Client: My target is an excisionase-family DNA binding domain protein from Turicibacter, possibly just one domain of it: MAKVEVAVKDKKLITLDEAAALLNTSVPTVRKLANVGLIPFLRLGTGIRIKMIDLDGFCEGLTYKKFDLDTLEIIDLLPTDISA

The starting nanobody is: QVQLVESGGGVVQPGRSLRLSCAASGSIDGINSMGWYRQAPGKQRELVASILLQEGSTNYADSVKGRFTISRDNSKNTMYLQMNSLKPEDTAVYYCYARFVHWDGHRLVSAYKYWGQGTQVTVSS

Backbone model:
């Protein structure tokens, strides 16, 4: 039976390697983001998978934000969020 | 509002162990992850260990892997950091944190941390 090929952009679940490529960053960085709870993940058997819709939502949530990869902090730059 | 209270810090000799505790109280429902940062004098705060509360996955800084273990007791809303084989370079103020992550559907809306007051760990002869 012929193998069905699916472009990464059309996949529902992606690997850490694919997520790193899509985010233009390293696999260790994506693994850290998942392990600290900033990108949701699931396991399919022994493998870690990320839902594409959650990856897109992670990226959208960083619009106008500053993300420090060393401290893993997301800094809200909105002026109206000063009371928090 | 979340309050985090650390305990268990102190002065110890190299090679010894300490166990840090972090008790969480207040509006603790929905905490996404908890963990420990540390800050040595003149250095930036660095992540030491973290645990995802729902999934249980842990993460450790390379400098502490194999020596430190993070765990929690859900019945007491308490997180622990077991620190074995302590070295002088582990000397720092250790801060407990709790991270909240808010999603609207699949869109990340906010992510922020509450911090404890810090507890001093000093490793010296």
């Amino acid at each position: 039976m012929a193998k069905v090929e699916v472009a990464v952009k059309d996949k529902k679940l992606i690997t850490l390697d694919e997520a790193a490529a899509l985010l233009n960053t390293s696999v260790p960085t994506v693994r850290k983001l998942a392990n600290v709870g900033l990108i949701p993940f699931l396991r399919l058997g022994t493998g870690i998978r990320i839902k594409m819709i959650d990856l897109d939502g992670f990226c959208e949530g960083l619009t106008y934000k500053k993300f420090d990869l060393d401290t893993l902090e997301i800094i809200d730059l909105l002026p109206t969020d000063i009371s928090a | 509002q979340v309050q985090l209270v650390e305990s268990g810090g102190g002065v110890v000799q190299p090679g010894r162990s300490l166990r840090l505790s972090c008790a969480a109280s207040g509006s603790i429902d929905g905490i996404n992850s908890m963990g420990w940062y540390r800050q040595a004098p003149g250095k930036q705060r660095e992540l030491v260990a973290s645990i995802l509360l729902q999934e249980g996955s842990t993460n450790y800084a390379d400098s502490v892997k194999g020596r430190f273990t993070i765990s929690r007791d859900n019945s007491k809303n308490t997180m622990y950091l077991q620190m074995n084989s302590l070295k002088p370079e582990d000397t720092a103020v250790y801060y407990c944190y709790a991270r909240f992550v808010h999603w609207d559907g699949h869109r990340l809306v906010s992510a922020y941390k509450y911090w404890g007051q810090g507890t001093q760990v000093t490793v010296s002869s």

How does it sit?

Consultant: Every structure and binding outcome here is a computer prediction, not a measurement. Residues are numbered sequentially along each chain. In the binder's CDR3, Arg99 hydrogen-bonds to the backbone of target Val36 and Leu72, and Trp103 touches target Pro40. Binder His106, Arg107 and Leu108 lie along the target helix from Ile53 to Gly61. Elsewhere, binder Ser33 bonds to target Val36, binder Leu52 and Glu55 meet target Phe41, and framework Tyr37 holds target Thr71.

Client: Categorise the predicted effect of H102S+K113I: affinity-enhancing, affinity-reducing or affinity-neutral. Binder His102 has no lasting contact, and Lys113 only grazes target Thr71, Leu72 and Glu73.

Consultant: Predicted to be affinity-enhancing, so both replacements carry forward. Ile113 rests against target Glu73, and binder Trp115 gains target Thr71, while Ser102 stays unengaged. Better packing may explain it, though this round cannot separate the two replacements.

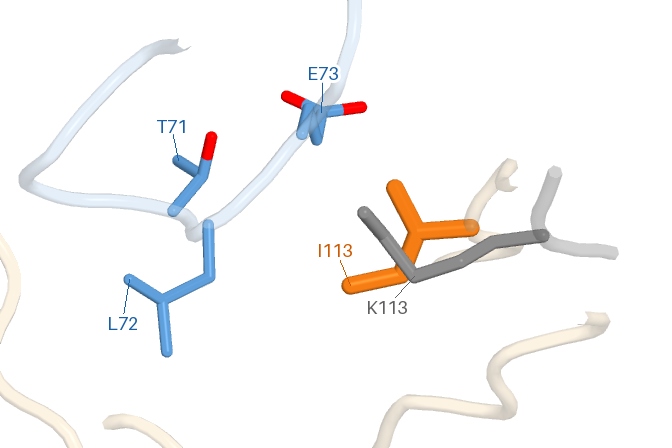
K113I beside target Thr71, Leu72 and Glu73, with the old side chain gray, the new one orange and the target's residues blue. Only one of the repeated predictions is pictured each time, with dashes for its possible hydrogen bonds; only those that persist from model to model count as bonds in the text.

Client: Is L52F+H106Y predicted to be worse at binding than the best design so far? Leu52 touches target Asn35, Val36 and Phe41; His106 touches target Ile53 and hydrogen-bonds to Asp54.

Consultant: Yes, it is predicted to be far worse. No reliable placement emerges. Either larger ring might crowd its site.

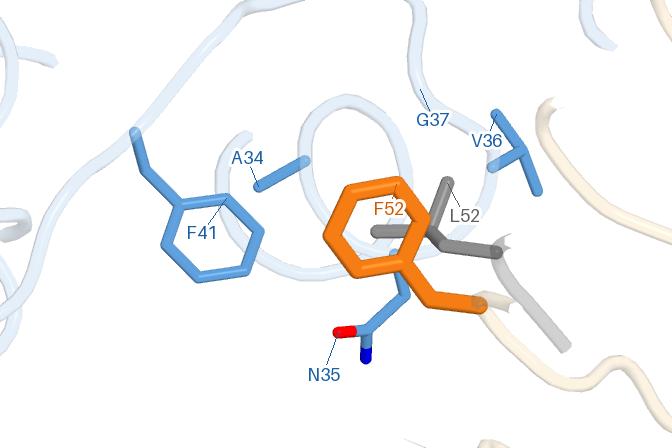
L52F near target Asn35, Val36, Gly37 and Phe41.

Client: I would like to learn whether Y112R is expected to keep, gain or lose binding. Tyr112 has no stable target contact.

Consultant: Likely to keep it. Arginine finds no partner either, which probably explains the tolerance, although binder Trp115 leaves target Thr71. Tyr112 stays.

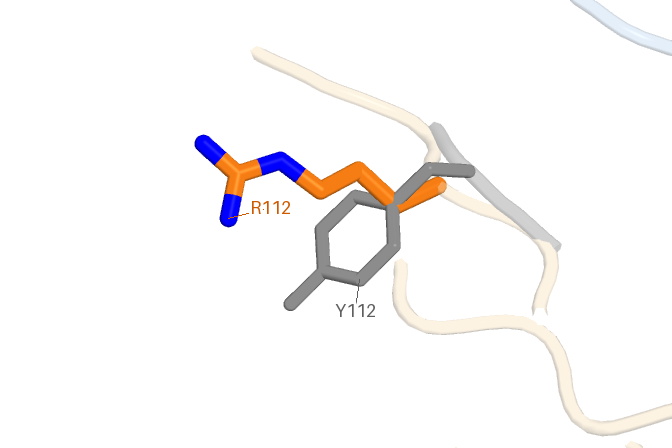
Y112R, with no target residue near enough to draw.

Client: How would you categorise A111V? Ala111 lies against target Ile74.

Consultant: Affinity-reducing, as modelled. Valine reaches target Leu38 as well as Ile74, but binder Arg99 loses its packing on target Leu38 and Leu72. The added bulk may displace a useful neighbour.

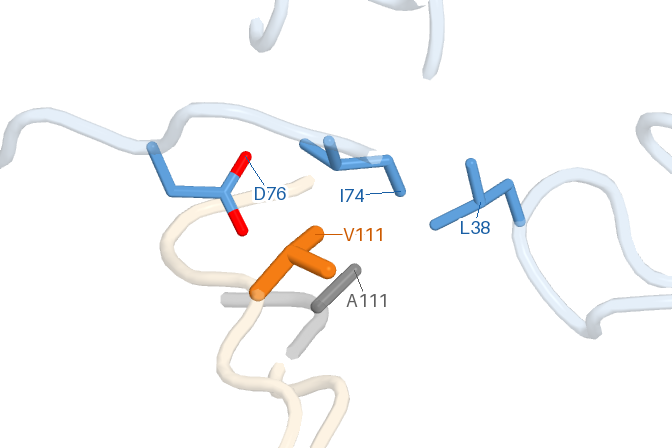
A111V among target Leu38, Ile74 and Asp76.

Client: Is R99I+L108I predicted to bind worse? Arg99 touches target Val36, Leu38 and Leu72 and bonds to the backbone of Thr71 and Leu72. Leu108 touches target Phe58 and Gly61 and shares a backbone hydrogen bond with Gly57.

Consultant: Yes, worse in the prediction. Ile99 keeps only target Val36, Ile108 keeps only target Phe58, and binder Tyr37 releases target Thr71. The lost hydrogen bonds are a plausible cause, but neither replacement can be blamed alone.

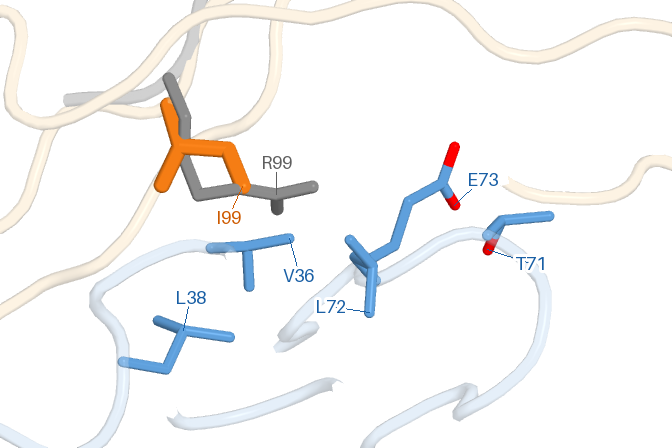
R99I near target Val36, Leu38, Thr71 and Leu72.

Client: Is R107I expected to keep, gain or lose binding? Arg107 leans on target Glu60.

Consultant: Likely to keep it. Isoleucine also meets target Glu60, suggesting that the positive charge is dispensable. The replacement is not adopted.

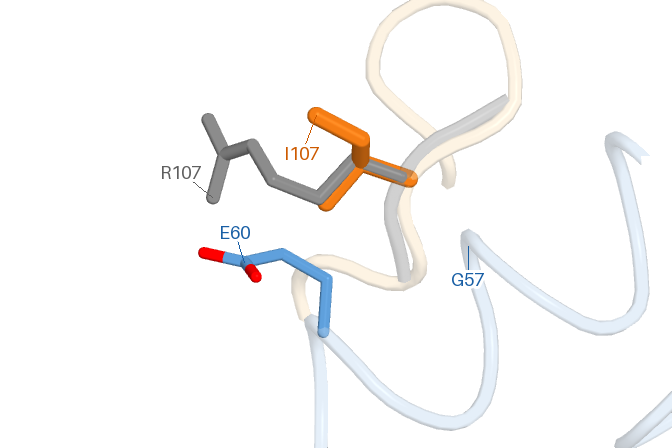
R107I beside target Gly57 and Glu60.

Client: Please categorise S33D, in CDR1. Ser33 touches target Val36 and hydrogen-bonds to its backbone.

Consultant: Computed to be affinity-enhancing, and it joins the best design so far. Asp33 keeps the packing, while neighbouring binder Asn32 takes over bonding to the backbone of target Val36. Binder Leu108 also reaches target Ile74. Aspartate may favor a better-seated arrangement of the loop.

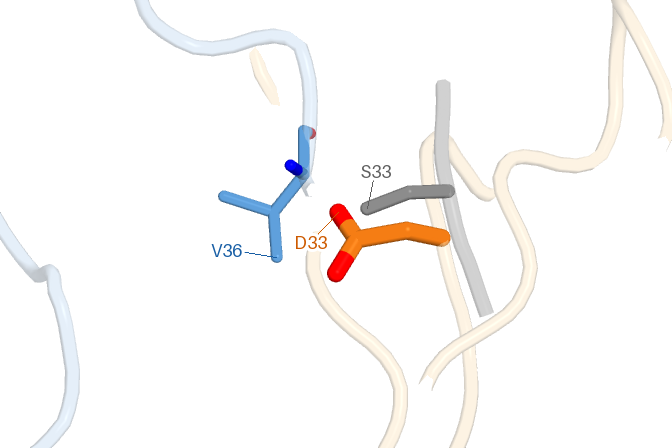
S33D next to target Val36.

Client: Is I113K expected to be worse at binding? Ile113 lies against target Glu73 and bonds to it through its own backbone.

Consultant: Yes, far worse by prediction. Lysine forms a salt bridge with target Glu73, yet binder Tyr37 and Arg99 lose backbone bonds to target Asp70 and Thr71, respectively. Compact, nonpolar packing seems to suit this strand better than a flexible charge pair, which supports a role for K113I in the first round.

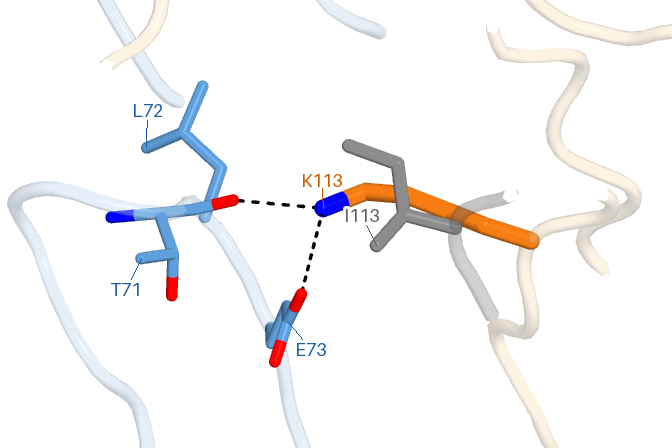
I113K alongside target Thr71, Leu72 and Glu73.

Client: Would R107N be predicted to keep, gain or lose binding? Arg107 still rests on target Glu60.

Consultant: Likely to keep it. Asparagine makes the same contact and nothing else shifts, again suggesting a permissive position. Arg107 remains.

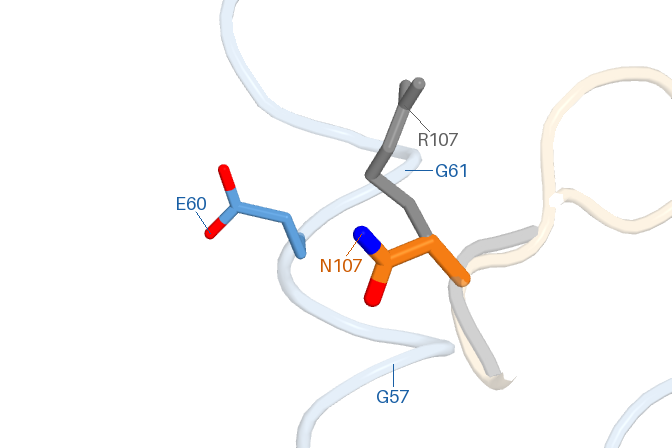
R107N near target Gly57, Glu60 and Gly61.

Client: Which category fits D33H? Asp33 sits against target Val36.

Consultant: Strongly affinity-reducing, as predicted. Histidine retains that contact and bonds to the backbone of target Asn35. However, binder Asn32 switches its bond from target Val36 to Gly37, and binder Tyr37 loses target Asp70. The ring may push the loop out of register.

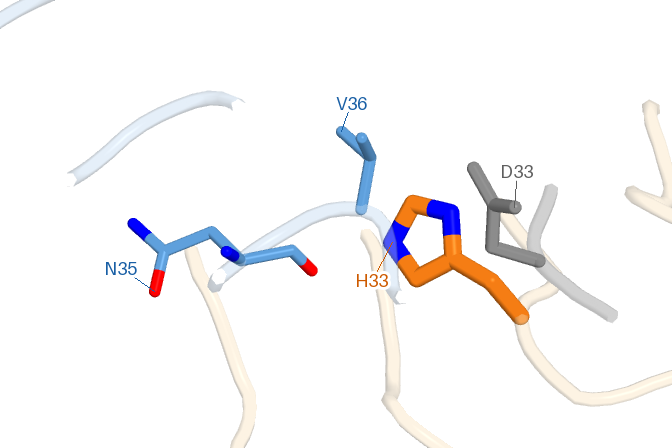
D33H beside target Asn35 and Val36.

Client: Is D33I+W103S modelled as a worse binder? Asp33 contacts target Val36, while Trp103 only brushes target Gly37 and Leu38.

Consultant: Yes, it is expected to be far worse. Its pose is too uncertain for contacts to explain the loss, and either replacement could be responsible.

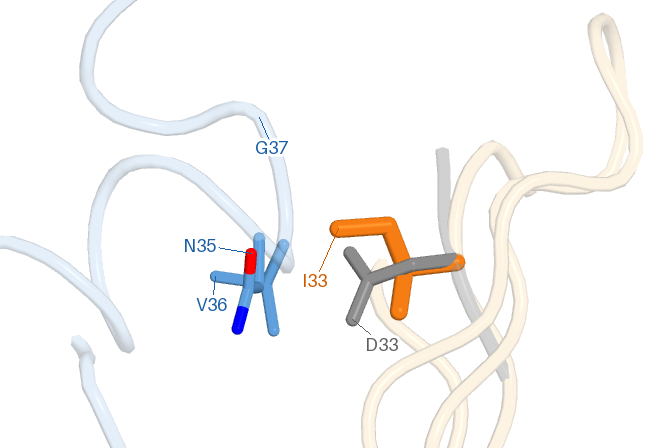
D33I, overlaid on the earlier design's pose, near target Asn35, Val36 and Gly37.

Client: Is N32M expected to keep, gain or lose binding? Asn32 hydrogen-bonds to the backbone of target Val36.

Consultant: Likely to lose binding. Methionine touches target Gly37 instead, and binder Leu52 shifts from target Gly37 to Val36. Methionine's side chain cannot donate the hydrogen bond that an amide can, which probably accounts for the loss.

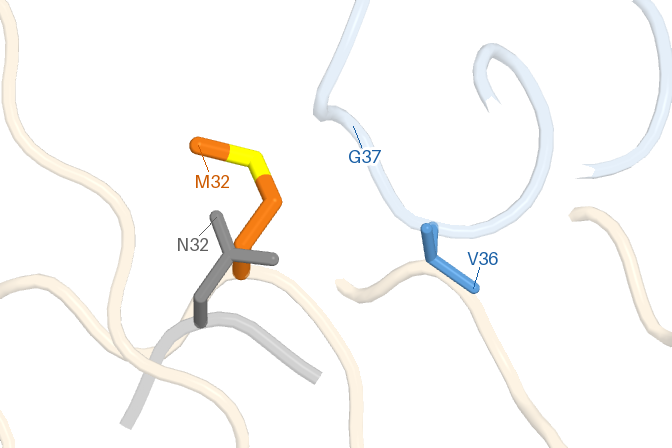
N32M next to target Val36 and Gly37.

Client: Categorise V101A for me. Val101 presses on target Leu38.

Consultant: Affinity-enhancing in the prediction, so it carries forward. Alanine hardly reaches target Leu38, but binder Ala111 now does. Binder Arg99 regains packing on target Leu72, and binder Asn59 bonds to the backbone of target Asn35. Trimming one side chain may let its neighbours settle closer.

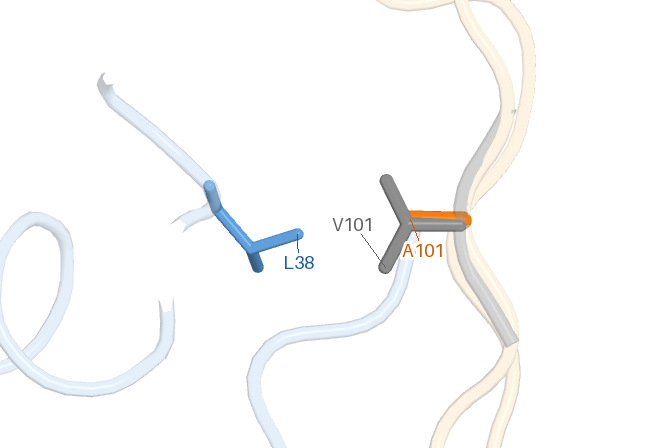
V101A beside target Leu38.

Client: Is L108Y predicted to be worse than the best design so far? Leu108 nestles among target Leu38, Phe58 and Ile74, with its backbone bonded to target Gly57.

Consultant: Yes, predicted binding is far worse, with no dependable pose. Tyrosine may be too large or too polar for this hydrophobic patch.

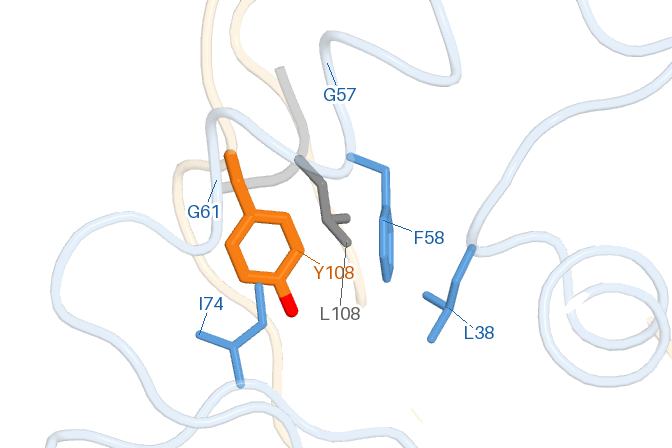
L108Y, overlaid on the earlier design's pose, among target Leu38, Phe58 and Ile74.

Client: Do you expect D33L to keep, gain or lose binding? Asp33 still touches target Val36.

Consultant: Likely to lose a great deal. Leucine keeps that contact, but binder Asn32 and Asn59 lose their backbone bonds to target Val36 and Asn35. As with histidine, a bulkier, uncharged residue seems to disturb the surrounding hydrogen bonds.

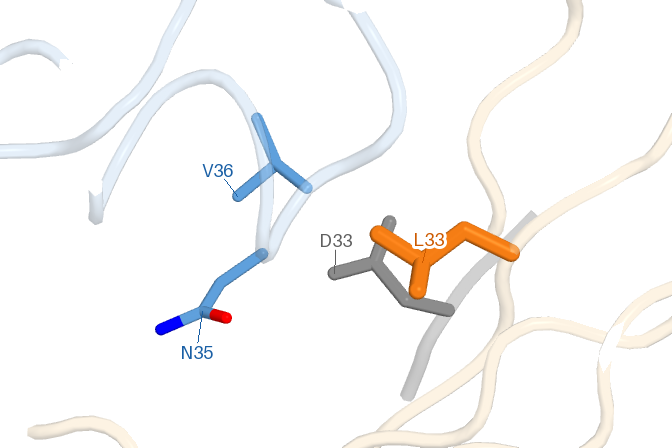
D33L near target Asn35 and Val36.

Client: How does Y112W classify? Tyr112 just skims target Glu73.

Consultant: Affinity-neutral, as computed. Tryptophan makes the same marginal contact, so this side chain probably contributes little. Tyr112 is retained.

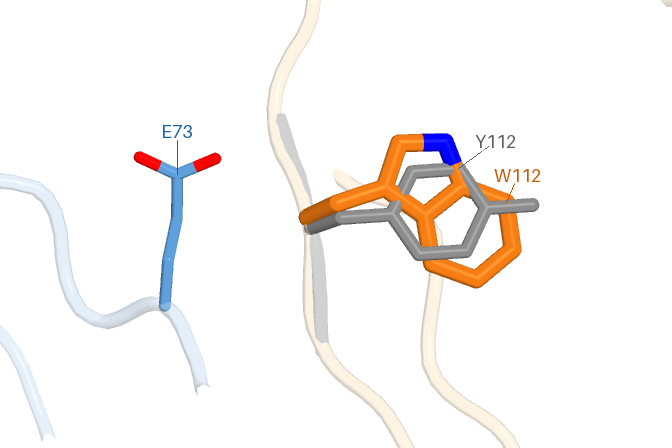
Y112W beside target Glu73.

Client: Is L108P expected to bind worse? Leu108 has its backbone bond to target Gly57 and its contacts with target Leu38, Phe58 and Ile74.

Consultant: Yes, far worse as modelled. Proline still meets target Phe58 and Ile74 but loses Leu38 and the Gly57 bond. It has no backbone NH to donate, which likely contributes.

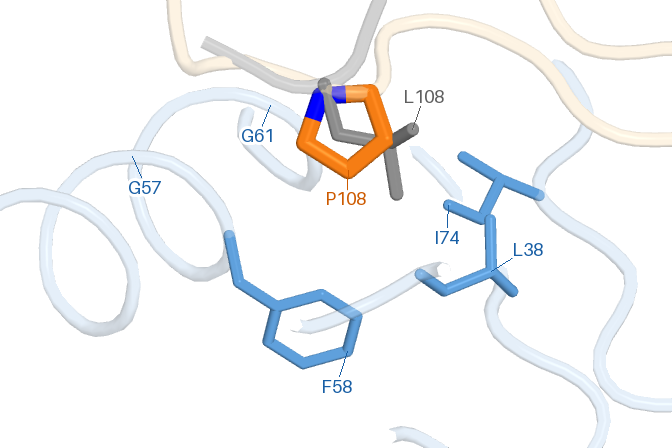
L108P among target Leu38, Gly57, Phe58 and Ile74.

Client: I would like to know whether R99Y+Y112T is predicted to keep, gain or lose binding. Arg99 touches target Leu38 and Leu72 and bonds to the backbone of Thr71 and Leu72; Tyr112 grazes target Glu73.

Consultant: Likely to lose heavily, and no trustworthy placement results. Since position 112 tolerates other replacements, losing Arg99 is the likelier cause, though that is not isolated here.

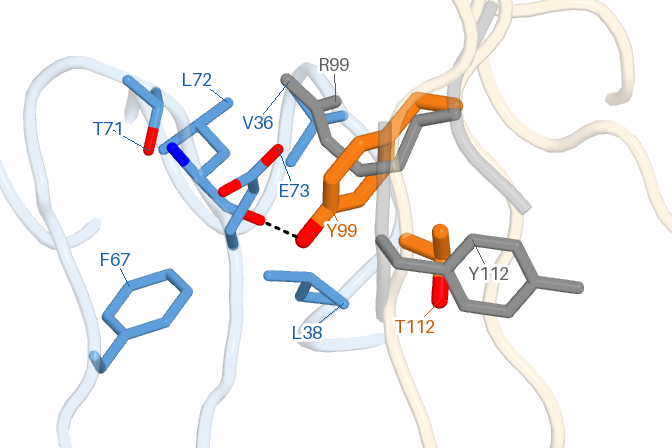
R99Y+Y112T near target Leu38, Thr71, Leu72 and Glu73.

Client: Categorise N59F+R107E. Asn59 touches target Asn35 and bonds to both its backbone and side chain; Arg107 touches target Glu60.

Consultant: Predicted to be sharply affinity-reducing, with no clear pose to inspect. Phenylalanine cannot make those hydrogen bonds, and glutamate might repel target Glu60. Either or both could matter.

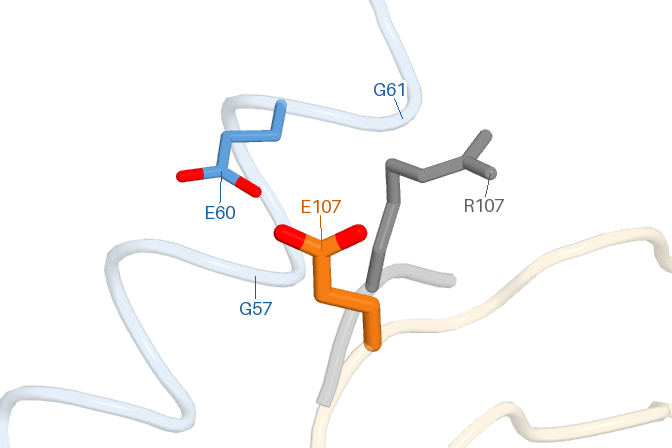
R107E, overlaid on the earlier design's pose, near target Gly57, Glu60 and Gly61.

Client: Which design comes out best overall?

Consultant: S33D+V101A+H102S+K113I, which has a confidently modelled interface and far better predicted binding than the start: QVQLVESGGGVVQPGRSLRLSCAASGSIDGINDMGWYRQAPGKQRELVASILLQEGSTNYADSVKGRFTISRDNSKNTMYLQMNSLKPEDTAVYYCYARFASWDGHRLVSAYIYWGQGTQVTVSS

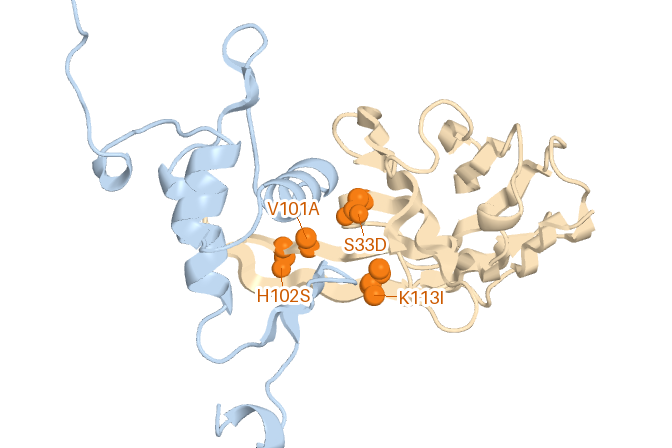
The final complex, with the target pale blue, the binder pale orange and side chains that differ from the start as orange spheres.

Client: What does this target want from a binder?

Consultant: The predictions favor hydrogen bonds to its exposed backbone around a closely fitted hydrophobic patch. Amides at binder Asn32 and Asn59 engage target Val36 and Asn35, while binder Tyr37 and Arg99 hold the target stretch from Asp70 to Leu72. Binder Leu108 covers target Leu38, Phe58 and Ile74, and binder Ile113 suits target Glu73 better than lysine does. Aspartate is preferred at binder position 33, and small alanines at 101 and 111.

Binder position 112 is tolerant, and 107 accepts isoleucine or asparagine, though a negative charge there is suspect. The predictions disfavor tyrosine or proline at 108, bulky uncharged residues at 33, valine at 101 or 111, and trading hydrogen-bonding side chains for nonpolar ones. They also argue for judging each new contact by what its neighbours lose.